A leucine on one of the target's helices stood at the centre of this site, where several side chains of the binder met it. The target was the protein TonB from Methylobacterium; TonB proteins carry energy from the inner membrane to transporters in the outer membrane. The binder was a nanobody, a single antibody domain whose loops CDR1, CDR2 and CDR3 usually do most of the contacting. Nothing here was measured: the structures were computed, and the effect of each mutation was inferred from how convincing a structure prediction model found the resulting interface. Numbering is sequential along each chain.

Target sequence: MSSRLLTHGTVLLGLLLVPWPAQARTGVTPAVRNWLSALVTRIDAVDRTDRRGETRGAAGTVVVRVAIAPDGSVRQAEIESSSGSPGLDRRALRAVRGASPFKPPPAELLAETGVADLSVPVQFGP

Starting binder sequence: QVQLVESGGGLVQVGGSLRLSCVVSGSDFKNSVVGWYRQAPGKRREMVADIYSLNIAVYAGSVKGRFTISRDNAKKTSYLQMNNVKPEDTGVYYCRLDSNEDYWGQGTQVTVSS

Folding the sequences together gives this model.
């Protein structure tokens, strides 16, 4: 998909042949999908080994904003959207931070910034 | 048959906020990747944010910490919350649906004024 910059099309004939922005990579590549799946699996595994039990049986979703460096280390993690439960919020942050380091992010997520900037929903309960 | 309709664009002052919506019909929305892209005058269209079927979002560096993409699968709608907008955020914002095929909306204009 990299250079399917779509030909040097012109917009003026029939179906609009305007070149699509080849410079704008979609995040749909198998590498990104696989990496995101591994990220979720890692966070879940870390949470399941957390024996604090302070939020057992509680339900909710915490959205964590996380920046991941090229080596997979977590540079920054903070609550983007609270579950409304401080206990679940703390548990989500522990799981995300404790999962560091992740596998190195695919190059397309690191582009010009050098970090992968993600919003990760961490769901608890039924 | 698939249609994407963006809305919510308009004039917003520097430092302000704006929320864009993209309503999708005729697709398997929940299993698709939804993206927001933008194009400023004289520039190429660029990715702003993608949200995956697991609701994990990925952002362009230029909007880091300022924009939030979300999706509501029941309403087949994606939202782009734009906070602390800057003049360089001016452009036409397009919704993208990546499913079995690639679908795009017609765009909504965002103009950031001082």
């Amino acid at each position: 998909m990299s250079s399917r910059l779509l030909t040097h099309g012109t917009v003026l004939l029939g179906l609009l042949l305007v070149p699509w922005p080849a410079q704008a990579r979609t995040g749909v590549t198998p590498a990104v999908r696989n990496w995101l799946s591994a990220l979720v699996t890692r966070i879940d595994a870390v949470d399941r080994t957390d024996r604090r039990g302070e939020t057992r049986g509680a339900a909710g979703t915490v959205v964590v904003r996380v920046a991941i460096a090229p080596d997979g280390s977590v540079r920054q993690a903070e609550i983007e959207s609270s579950s409304g439960s401080p206990g679940l919020d703390r548990r989500a942050l522990r799981a995300v931070r404790g999962a560091s380091p992740f596998k190195p992010p695919p190059a397309e997520l690191l582009a010009e910034t050098g970090v992968a900037d993600l919003s990760v929903p961490v769901q608890f309960g039924p | 048959q698939v249609q994407l309709v963006e809305s919510g664009g308009g004039l917003v002052q520097v430092g302000g906020s704006l929320r864009l919506s993209c309503v999708v019909s005729g697709s398997d929305f929940k299993n698709s990747v939804v993206g927001w892209y933008r194009q400023a005058p004289g520039k190429r269209r660029e990715m702003v944010a993608d949200i995956y079927s697991l609701n994990i979002a990925v952002y362009a560096g230029s909007v880091k910490g300022r924009f939030t993409i979300s999706r509501d699968n029941a309403k087949k709608t994606s939202y782009l919350q734009m906070n602390n907008v800057k003049p360089e955020d001016t452009g036409v914002y397009y919704c993208r649906l990546d499913s079995n095929e690639d679908y795009w909306g017609q765009g909504t204009q965002v103009t950031v004024s001082s």

The leucine is L36. In the starting model, Y52 and I56 of the binder's CDR2 packed against it, with V28, V32 and V40 of the target close by. Further along CDR2, V58 lay on L109 and L118 of the target, while A57 and Y59 paired backbone to backbone with the target strand at S119 and D117. Y59 also packed on R65. At the edges, V33 in CDR1 met V28, the framework residue R44 packed on Q23, and T68 hydrogen-bonded to E80. This design was the first baseline, and each mutant was compared with the best design up to that point.

The first mutant carried V33Q, in CDR1, and was predicted to bind far worse than the baseline. V33 had packed on the target's V28, a contact between two aliphatic side chains. With glutamine there, the model reached no pose it trusted, so no new contacts can be described. A likely reason is that a polar amide was a poor partner for a valine. The baseline was unchanged.

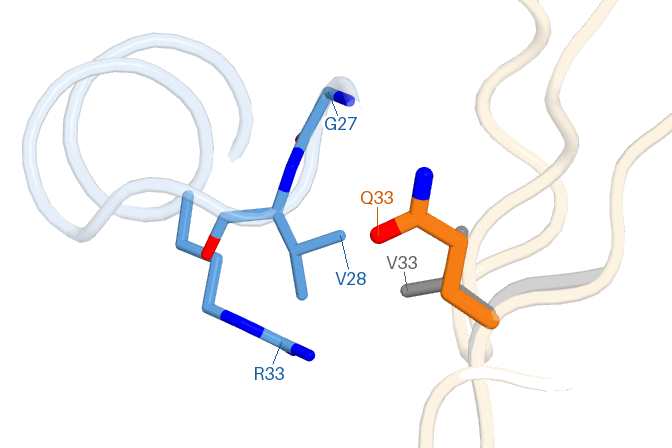
V33Q laid onto the earlier design's pose, with the old side chain in gray, the new one in orange and the target's G27, V28 and R33 in blue. Each close-up shows one of several predicted models, with close polar atoms joined by dashes; the discussion ignores those that don't recur across predictions.

The next mutant joined two mutations, Y52P+D98N, in CDR2 and CDR3, and was computed to be strongly unfavorable. Y52 had covered V28, V32 and L36 of the target, whereas D98 had made only slight contact with V28. The mutant's placement was too uncertain to show what replaced them. Proline restricts the backbone and lacks tyrosine's ring, which may have disturbed CDR2, but the shares of the two mutations cannot be separated. The starting design remained the baseline.

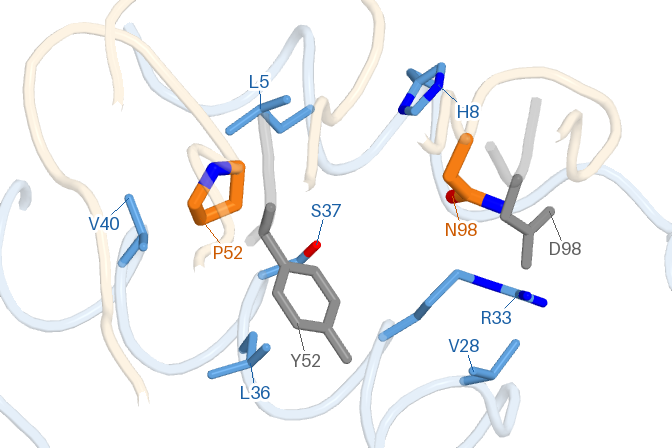
Y52P+D98N, shown with the target's L5, H8, V28, R33, L36, S37 and V40.

L54G, in CDR2, was predicted to be highly damaging in the starting design. The contacts do not explain why: L54 had only grazed the target's P121, so little direct packing was at stake, and the mutant gave no dependable pose to compare. Glycine is more flexible than leucine, and a looser loop may have been part of the cost. The baseline stood.

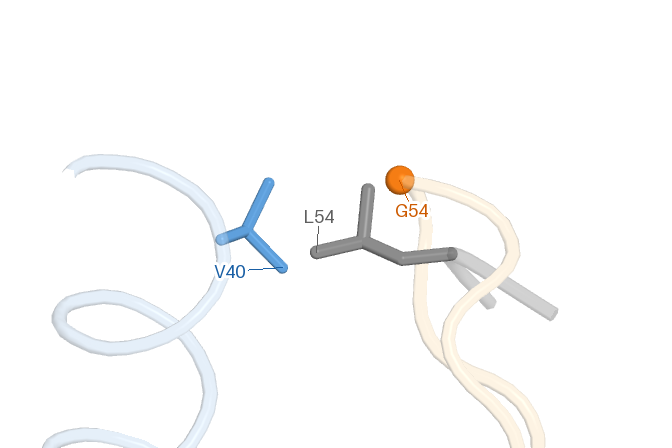
L54G in the starting design, shown with the target's V40.

Y52F+L54G placed two mutations in CDR2 together and was expected to hurt binding severely. Phenylalanine keeps tyrosine's ring but drops its hydroxyl, so it might have been thought a mild replacement over V28, V32 and L36. No reliable arrangement emerged, however. Since L54G alone had already been predicted to be very harmful here, this mutant says little about Y52F itself. The baseline was kept.

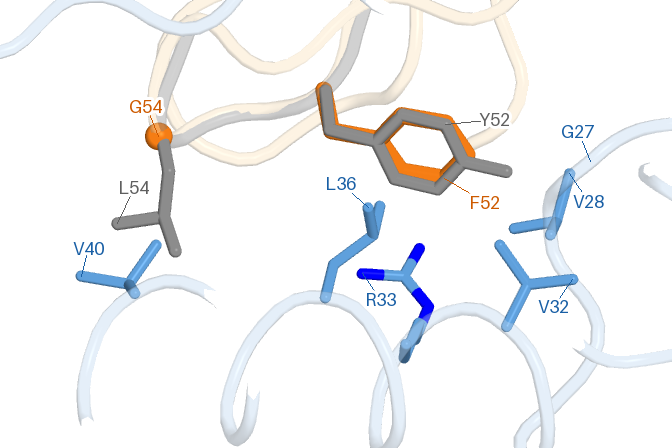
Y52F+L54G laid onto the earlier design's pose, with the target's G27, V28, V32, R33, L36 and V40.

Y52L, a single mutation in CDR2, was predicted to boost binding by a large margin, and the mutant became the baseline. The tyrosine had packed on V28, V32 and L36; the leucine kept V28 and L36 but not V32. Elsewhere, D98 of the binder formed a salt bridge with the target's R25, although R96 of the binder now lay near that same arginine, like charge facing like. Leucine's compact, greasy side chain probably suited this aliphatic patch better than a bulky ring with a polar end.

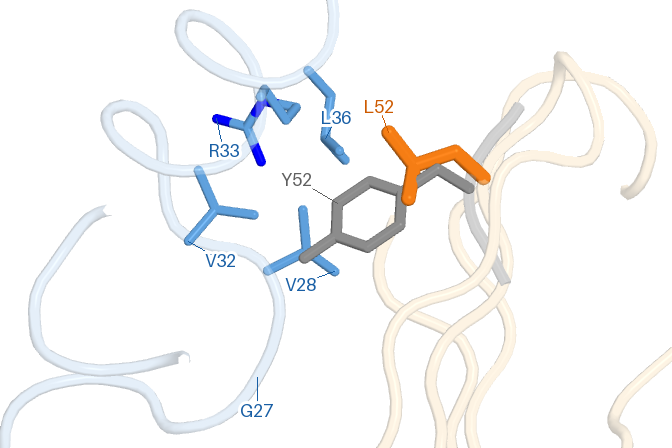
Y52L, shown with the target's G27, V28, V32, R33 and L36.

L54G was then made again, this time beside L52, and was predicted to be advantageous; the gain was clear, and the mutant became the baseline. Position 54 itself still did no more than brush P121. The recorded changes lay elsewhere: the binder's K64 now packed on V115 and D117 of the target, while the salt bridge between D98 and R25 was lost. The local contacts do not account for the improvement, though the new packing by K64 may have contributed. The same mutation had been predicted to be harmful beside Y52, so its effect depended on its surroundings.

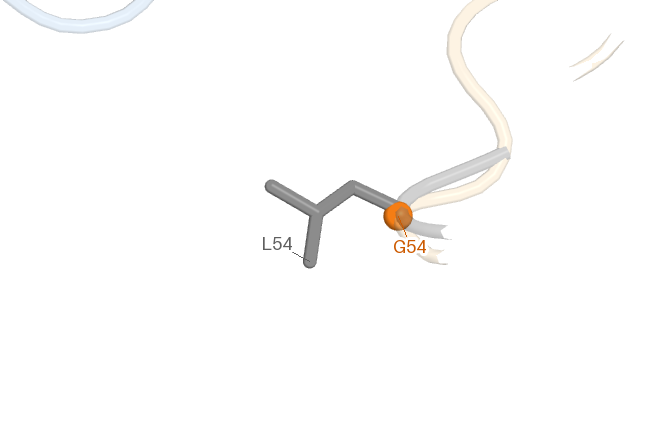
L54G beside L52, with no target residue close enough to be drawn.

Y59R, in CDR2, was predicted to bind worse than the baseline, though not drastically so. Y59 had packed on R65, D117, L118 and S119 of the target, with a side-chain hydrogen bond to S119 and backbone pairing with D117. The arginine kept the pairing and the bond to S119, and added salt bridges with E80 and D117 and a side-chain hydrogen bond to the backbone of L118. It also sat close to the target's R65. K64 lost its packing on V115 and D117, and the backbone bond from G65 moved from D117 to R65. Repulsion between the two arginines may have offset the new salt bridges. The baseline did not change.

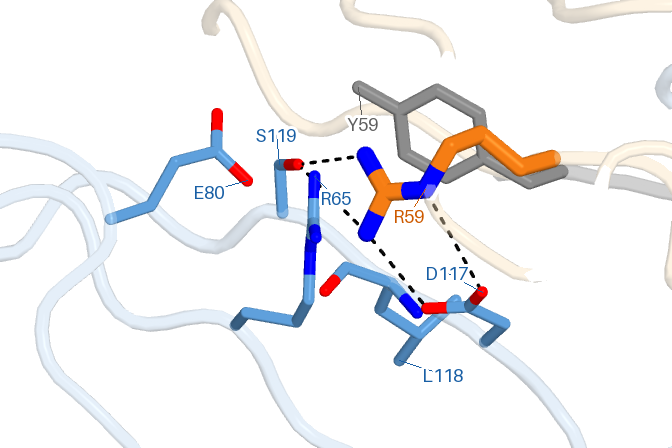
Y59R, shown with the target's R65, E80, D117, L118 and S119.

I56T+R96S changed CDR2 and CDR3 at once and was computed to be very unfavorable. In the baseline, I56 packed on L36 and V120, and the side chain of R96 hydrogen-bonded to the backbone of A24. The model could not place the mutant with confidence. Threonine is smaller and more polar than isoleucine, a plausible handicap against L36, but the loss of R96 may have mattered too. The baseline was retained.

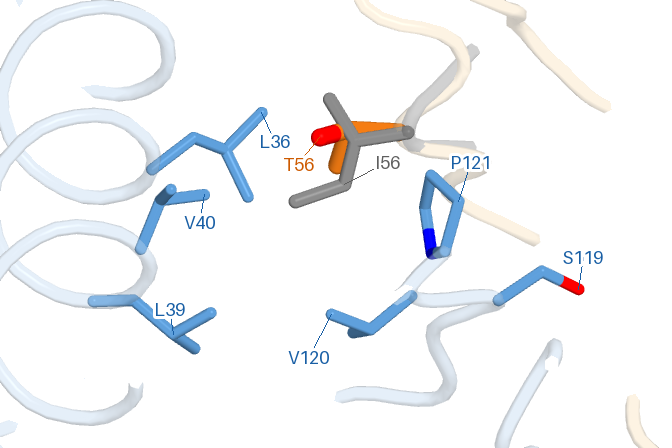
I56T laid onto the earlier design's pose, with the target's L36, L39, V40, S119, V120 and P121.

N55G+I56L altered two neighbouring residues of CDR2 and was predicted to bind better, by a clear step; this mutant became the baseline. Position 55 touched S119 and P121 only lightly both before and after. At position 56, the leucine kept the packing on L36 and exchanged V120 for P121. Leucine's different branching may have let it fit between L36 and P121, but because the mutations came together, neither can be given the credit.

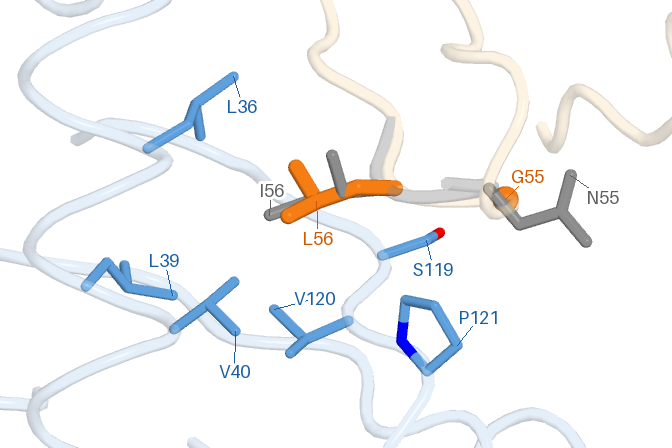
N55G+I56L, shown with the target's L36, L39, V40, S119, V120 and P121.

L56H, at the same CDR2 position, was expected to hurt binding greatly. The leucine had been packed on L36 and P121, both nonpolar. Histidine put a polar ring there, and the prediction no longer settled on a trustworthy pose. The mismatch in polarity is the simplest explanation. The baseline stayed in place.

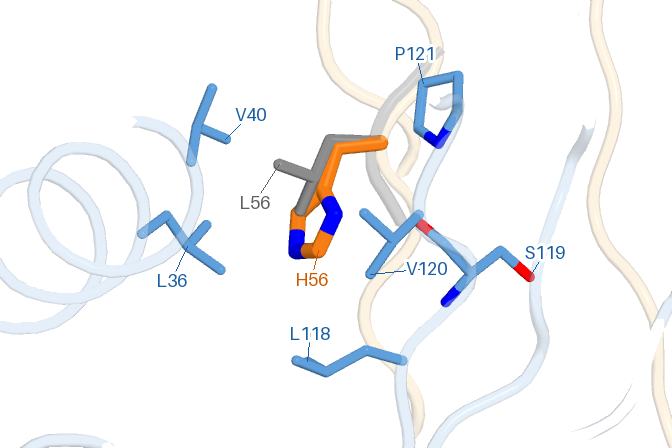
L56H laid onto the earlier design's pose, with the target's L36, V40, L118, S119, V120 and P121.

G55N+A57P restored the original asparagine at position 55 and put a proline at position 57. The pair was predicted to be severely damaging. G55 had made only faint contact with S119 and P121, but A57 was paired with S119 through the backbone. Proline has no backbone NH to offer a hydrogen bond, so it may have broken that pairing, although the return to asparagine could also have contributed. No confident model showed what became of the contacts, and the baseline was unaltered.

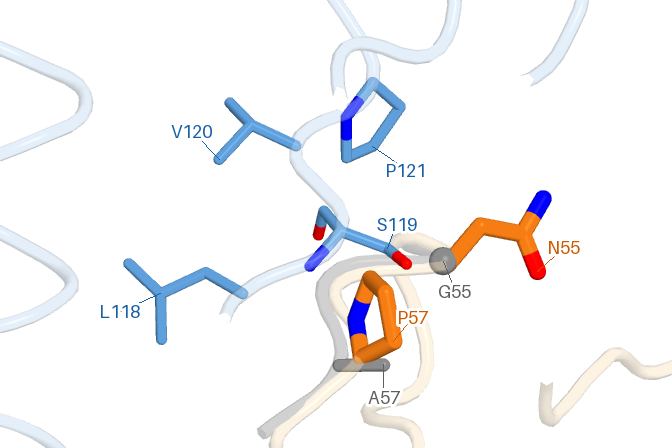
G55N+A57P laid onto the earlier design's pose, with the target's L118, S119, V120 and P121.

L56K brought a long, positively charged side chain to position 56 in CDR2, and was predicted to diminish binding sharply. It replaced the leucine that packed on L36 and P121, and the mutant's pose could not be trusted. A charge beside nonpolar neighbours is usually costly, which probably applied here. The baseline remained as before.

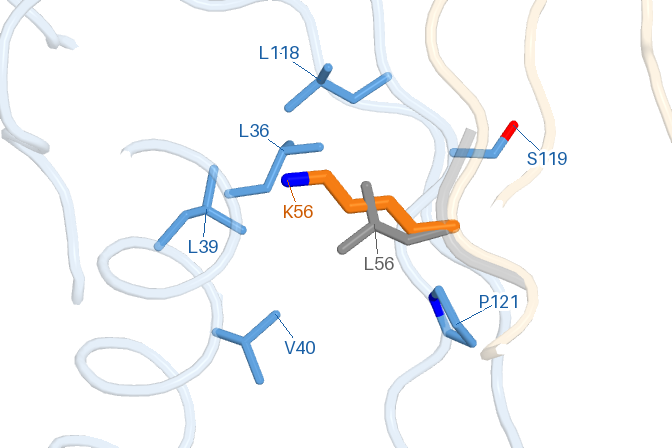
L56K laid onto the earlier design's pose, with the target's L36, L39, V40, L118, S119 and P121.

L52F tested an aromatic ring again at position 52 of CDR2, now in place of leucine, and was computed to be far less favorable than the baseline. Here the contacts were visible. Phenylalanine still packed on V28 and L36 and added R33, yet the whole pose shifted. The backbone hydrogen bond from S62 to E112 disappeared, as did the bond from T68 to R65. The larger ring may have forced the shift, so that more contact at one point was paid for at the edges. The baseline was not replaced.

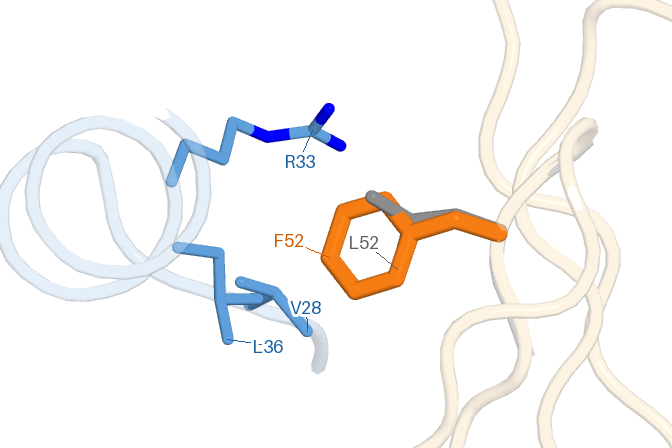
L52F, shown with the target's V28, R33 and L36.

Y59D, in CDR2, was predicted to be highly damaging. The tyrosine had packed on R65, D117 and L118, hydrogen-bonded to S119 and paired with D117 through the backbone. Aspartate kept only a salt bridge with R65. Around it, V58 lost L118, K64 lost V115, and G65 lost its backbone bond to D117; new packing of R45 on W20 and a salt bridge from K64 to D117 did not make up for this. Aspartate was probably too small to replace the ring's broad contact. The baseline held.

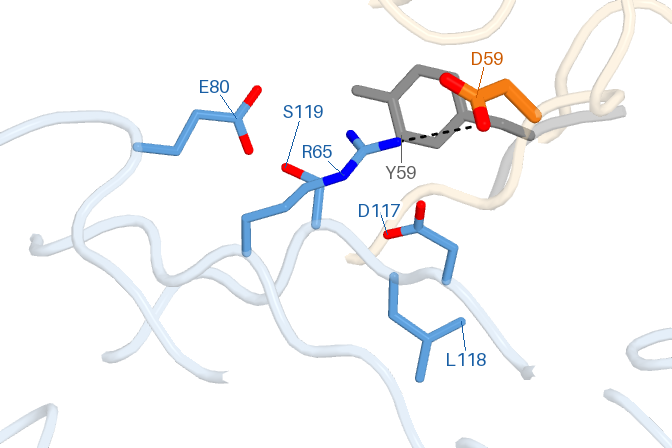
Y59D, shown with the target's R65, E80, D117, L118 and S119.

L56Y put a large aromatic side chain at position 56, and was expected to be strongly detrimental to binding. Tyrosine can pack on nonpolar surfaces, but it is much bulkier than the leucine that lay on L36 and P121, and it carries a hydroxyl. The model found no placement it could support. Excess size is a reasonable inference, not something the contacts show. The baseline persisted.

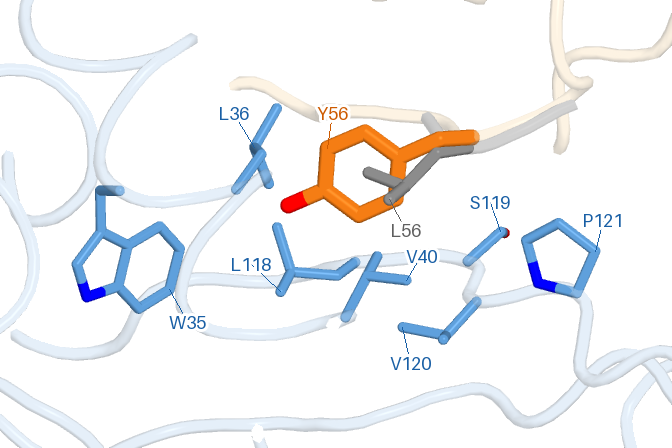
L56Y laid onto the earlier design's pose, with the target's W35, L36, V40, L118, S119, V120 and P121.

A57E exchanged the small alanine of CDR2 for a longer, negatively charged residue, and was predicted to bind far worse. A57 had met S119 through paired backbones, an arrangement that glutamate does not rule out. Its added bulk and charge may nevertheless have been hard to accommodate so close to the strand. Without a dependable pose, this remains a guess. The baseline was left as it was.

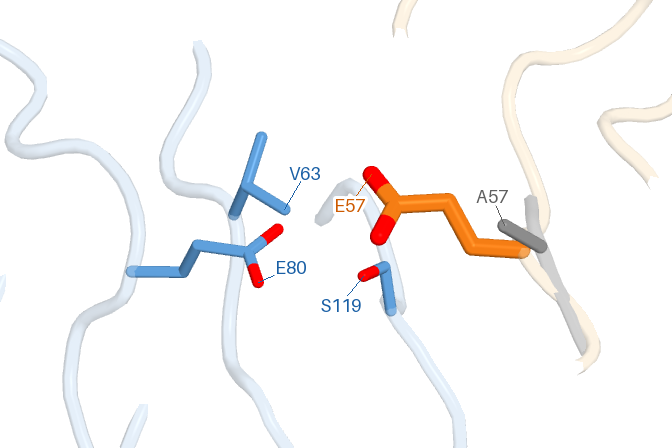
A57E laid onto the earlier design's pose, with the target's V63, E80 and S119.

G54M+R96T changed CDR2 and CDR3 together, and was predicted to be moderately unfavorable. M54 touched V40 and P121 lightly, where G54 had only skimmed P121. R96 had barely met T26 and G27; T96 packed on R25. The binder also gained a side-chain hydrogen bond from Y37 to the backbone of T26, a salt bridge from D50 to R25 and packing of D98 on R25. These additions do not explain a worse prediction, and the two mutations cannot be told apart. The baseline was kept.

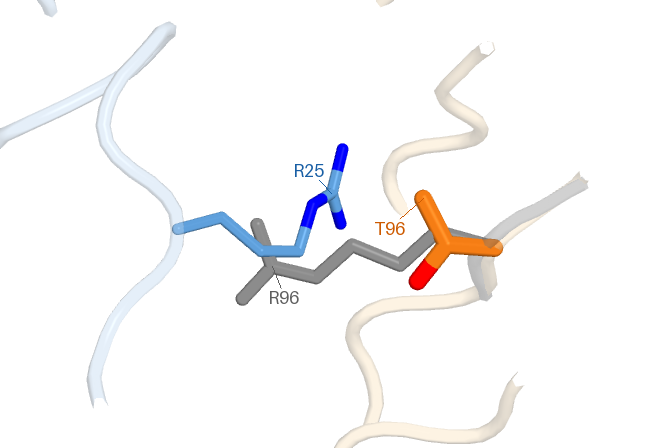
R96T from the G54M+R96T mutant, with the old binder laid onto the new pose and the target's R25 shown.

The best design overall was therefore the one carrying Y52L+L54G+N55G+I56L, all within CDR2. It was predicted to bind far better than the starting design, and its interface was modelled with confidence.

Final binder sequence: QVQLVESGGGLVQVGGSLRLSCVVSGSDFKNSVVGWYRQAPGKRREMVADILSGGLAVYAGSVKGRFTISRDNAKKTSYLQMNNVKPEDTGVYYCRLDSNEDYWGQGTQVTVSS

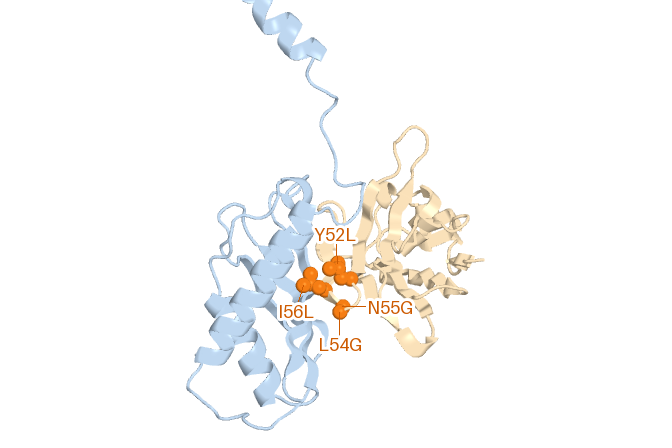
The whole final complex, with the target in pale blue, the binder in pale orange and the side chains that differ from the start as orange spheres.

The predictions favor a binder that lays a nonpolar CDR2 over L36 and pairs its backbone with the target strand at D117 and S119. Position 52 called for leucine, on V28 and L36; tyrosine and phenylalanine fared worse, and proline failed in a pair. Position 56 also called for a medium-sized aliphatic side chain, on L36 and P121. Histidine, lysine and tyrosine were all predicted to be very harmful there, as was threonine in a pair, while leucine's advantage over isoleucine was seen only alongside N55G. V58, never varied, completed this patch on L36, L109 and L118.

Position 57 favored a small residue that leaves the backbone free to pair with S119; glutamate was predicted to be harmful, and proline was too, though only together with G55N. Position 59 favored tyrosine, which packed on R65, D117 and L118 and reached S119. Neither charge was a good substitute, even where it gained a salt bridge. Glycine at 54 was favored only once leucine was at 52, so loop mutations are worth retesting when a neighbour changes. In CDR1, replacing V33 with a polar residue was unfavorable in the one background tried.

At the edge, backbone bonds from S62 to E112, G65 to D117 and F67 to R65, with K64 packing on T113, V115 and D117, supported the final pose. The binder's E46 lay near the target's E112, an untested clash of like charges. What the predictions advise against is polar or charged side chains over L36, bulky rings at 52 and 56, and any change that disturbs the strand pairing for the sake of one extra contact.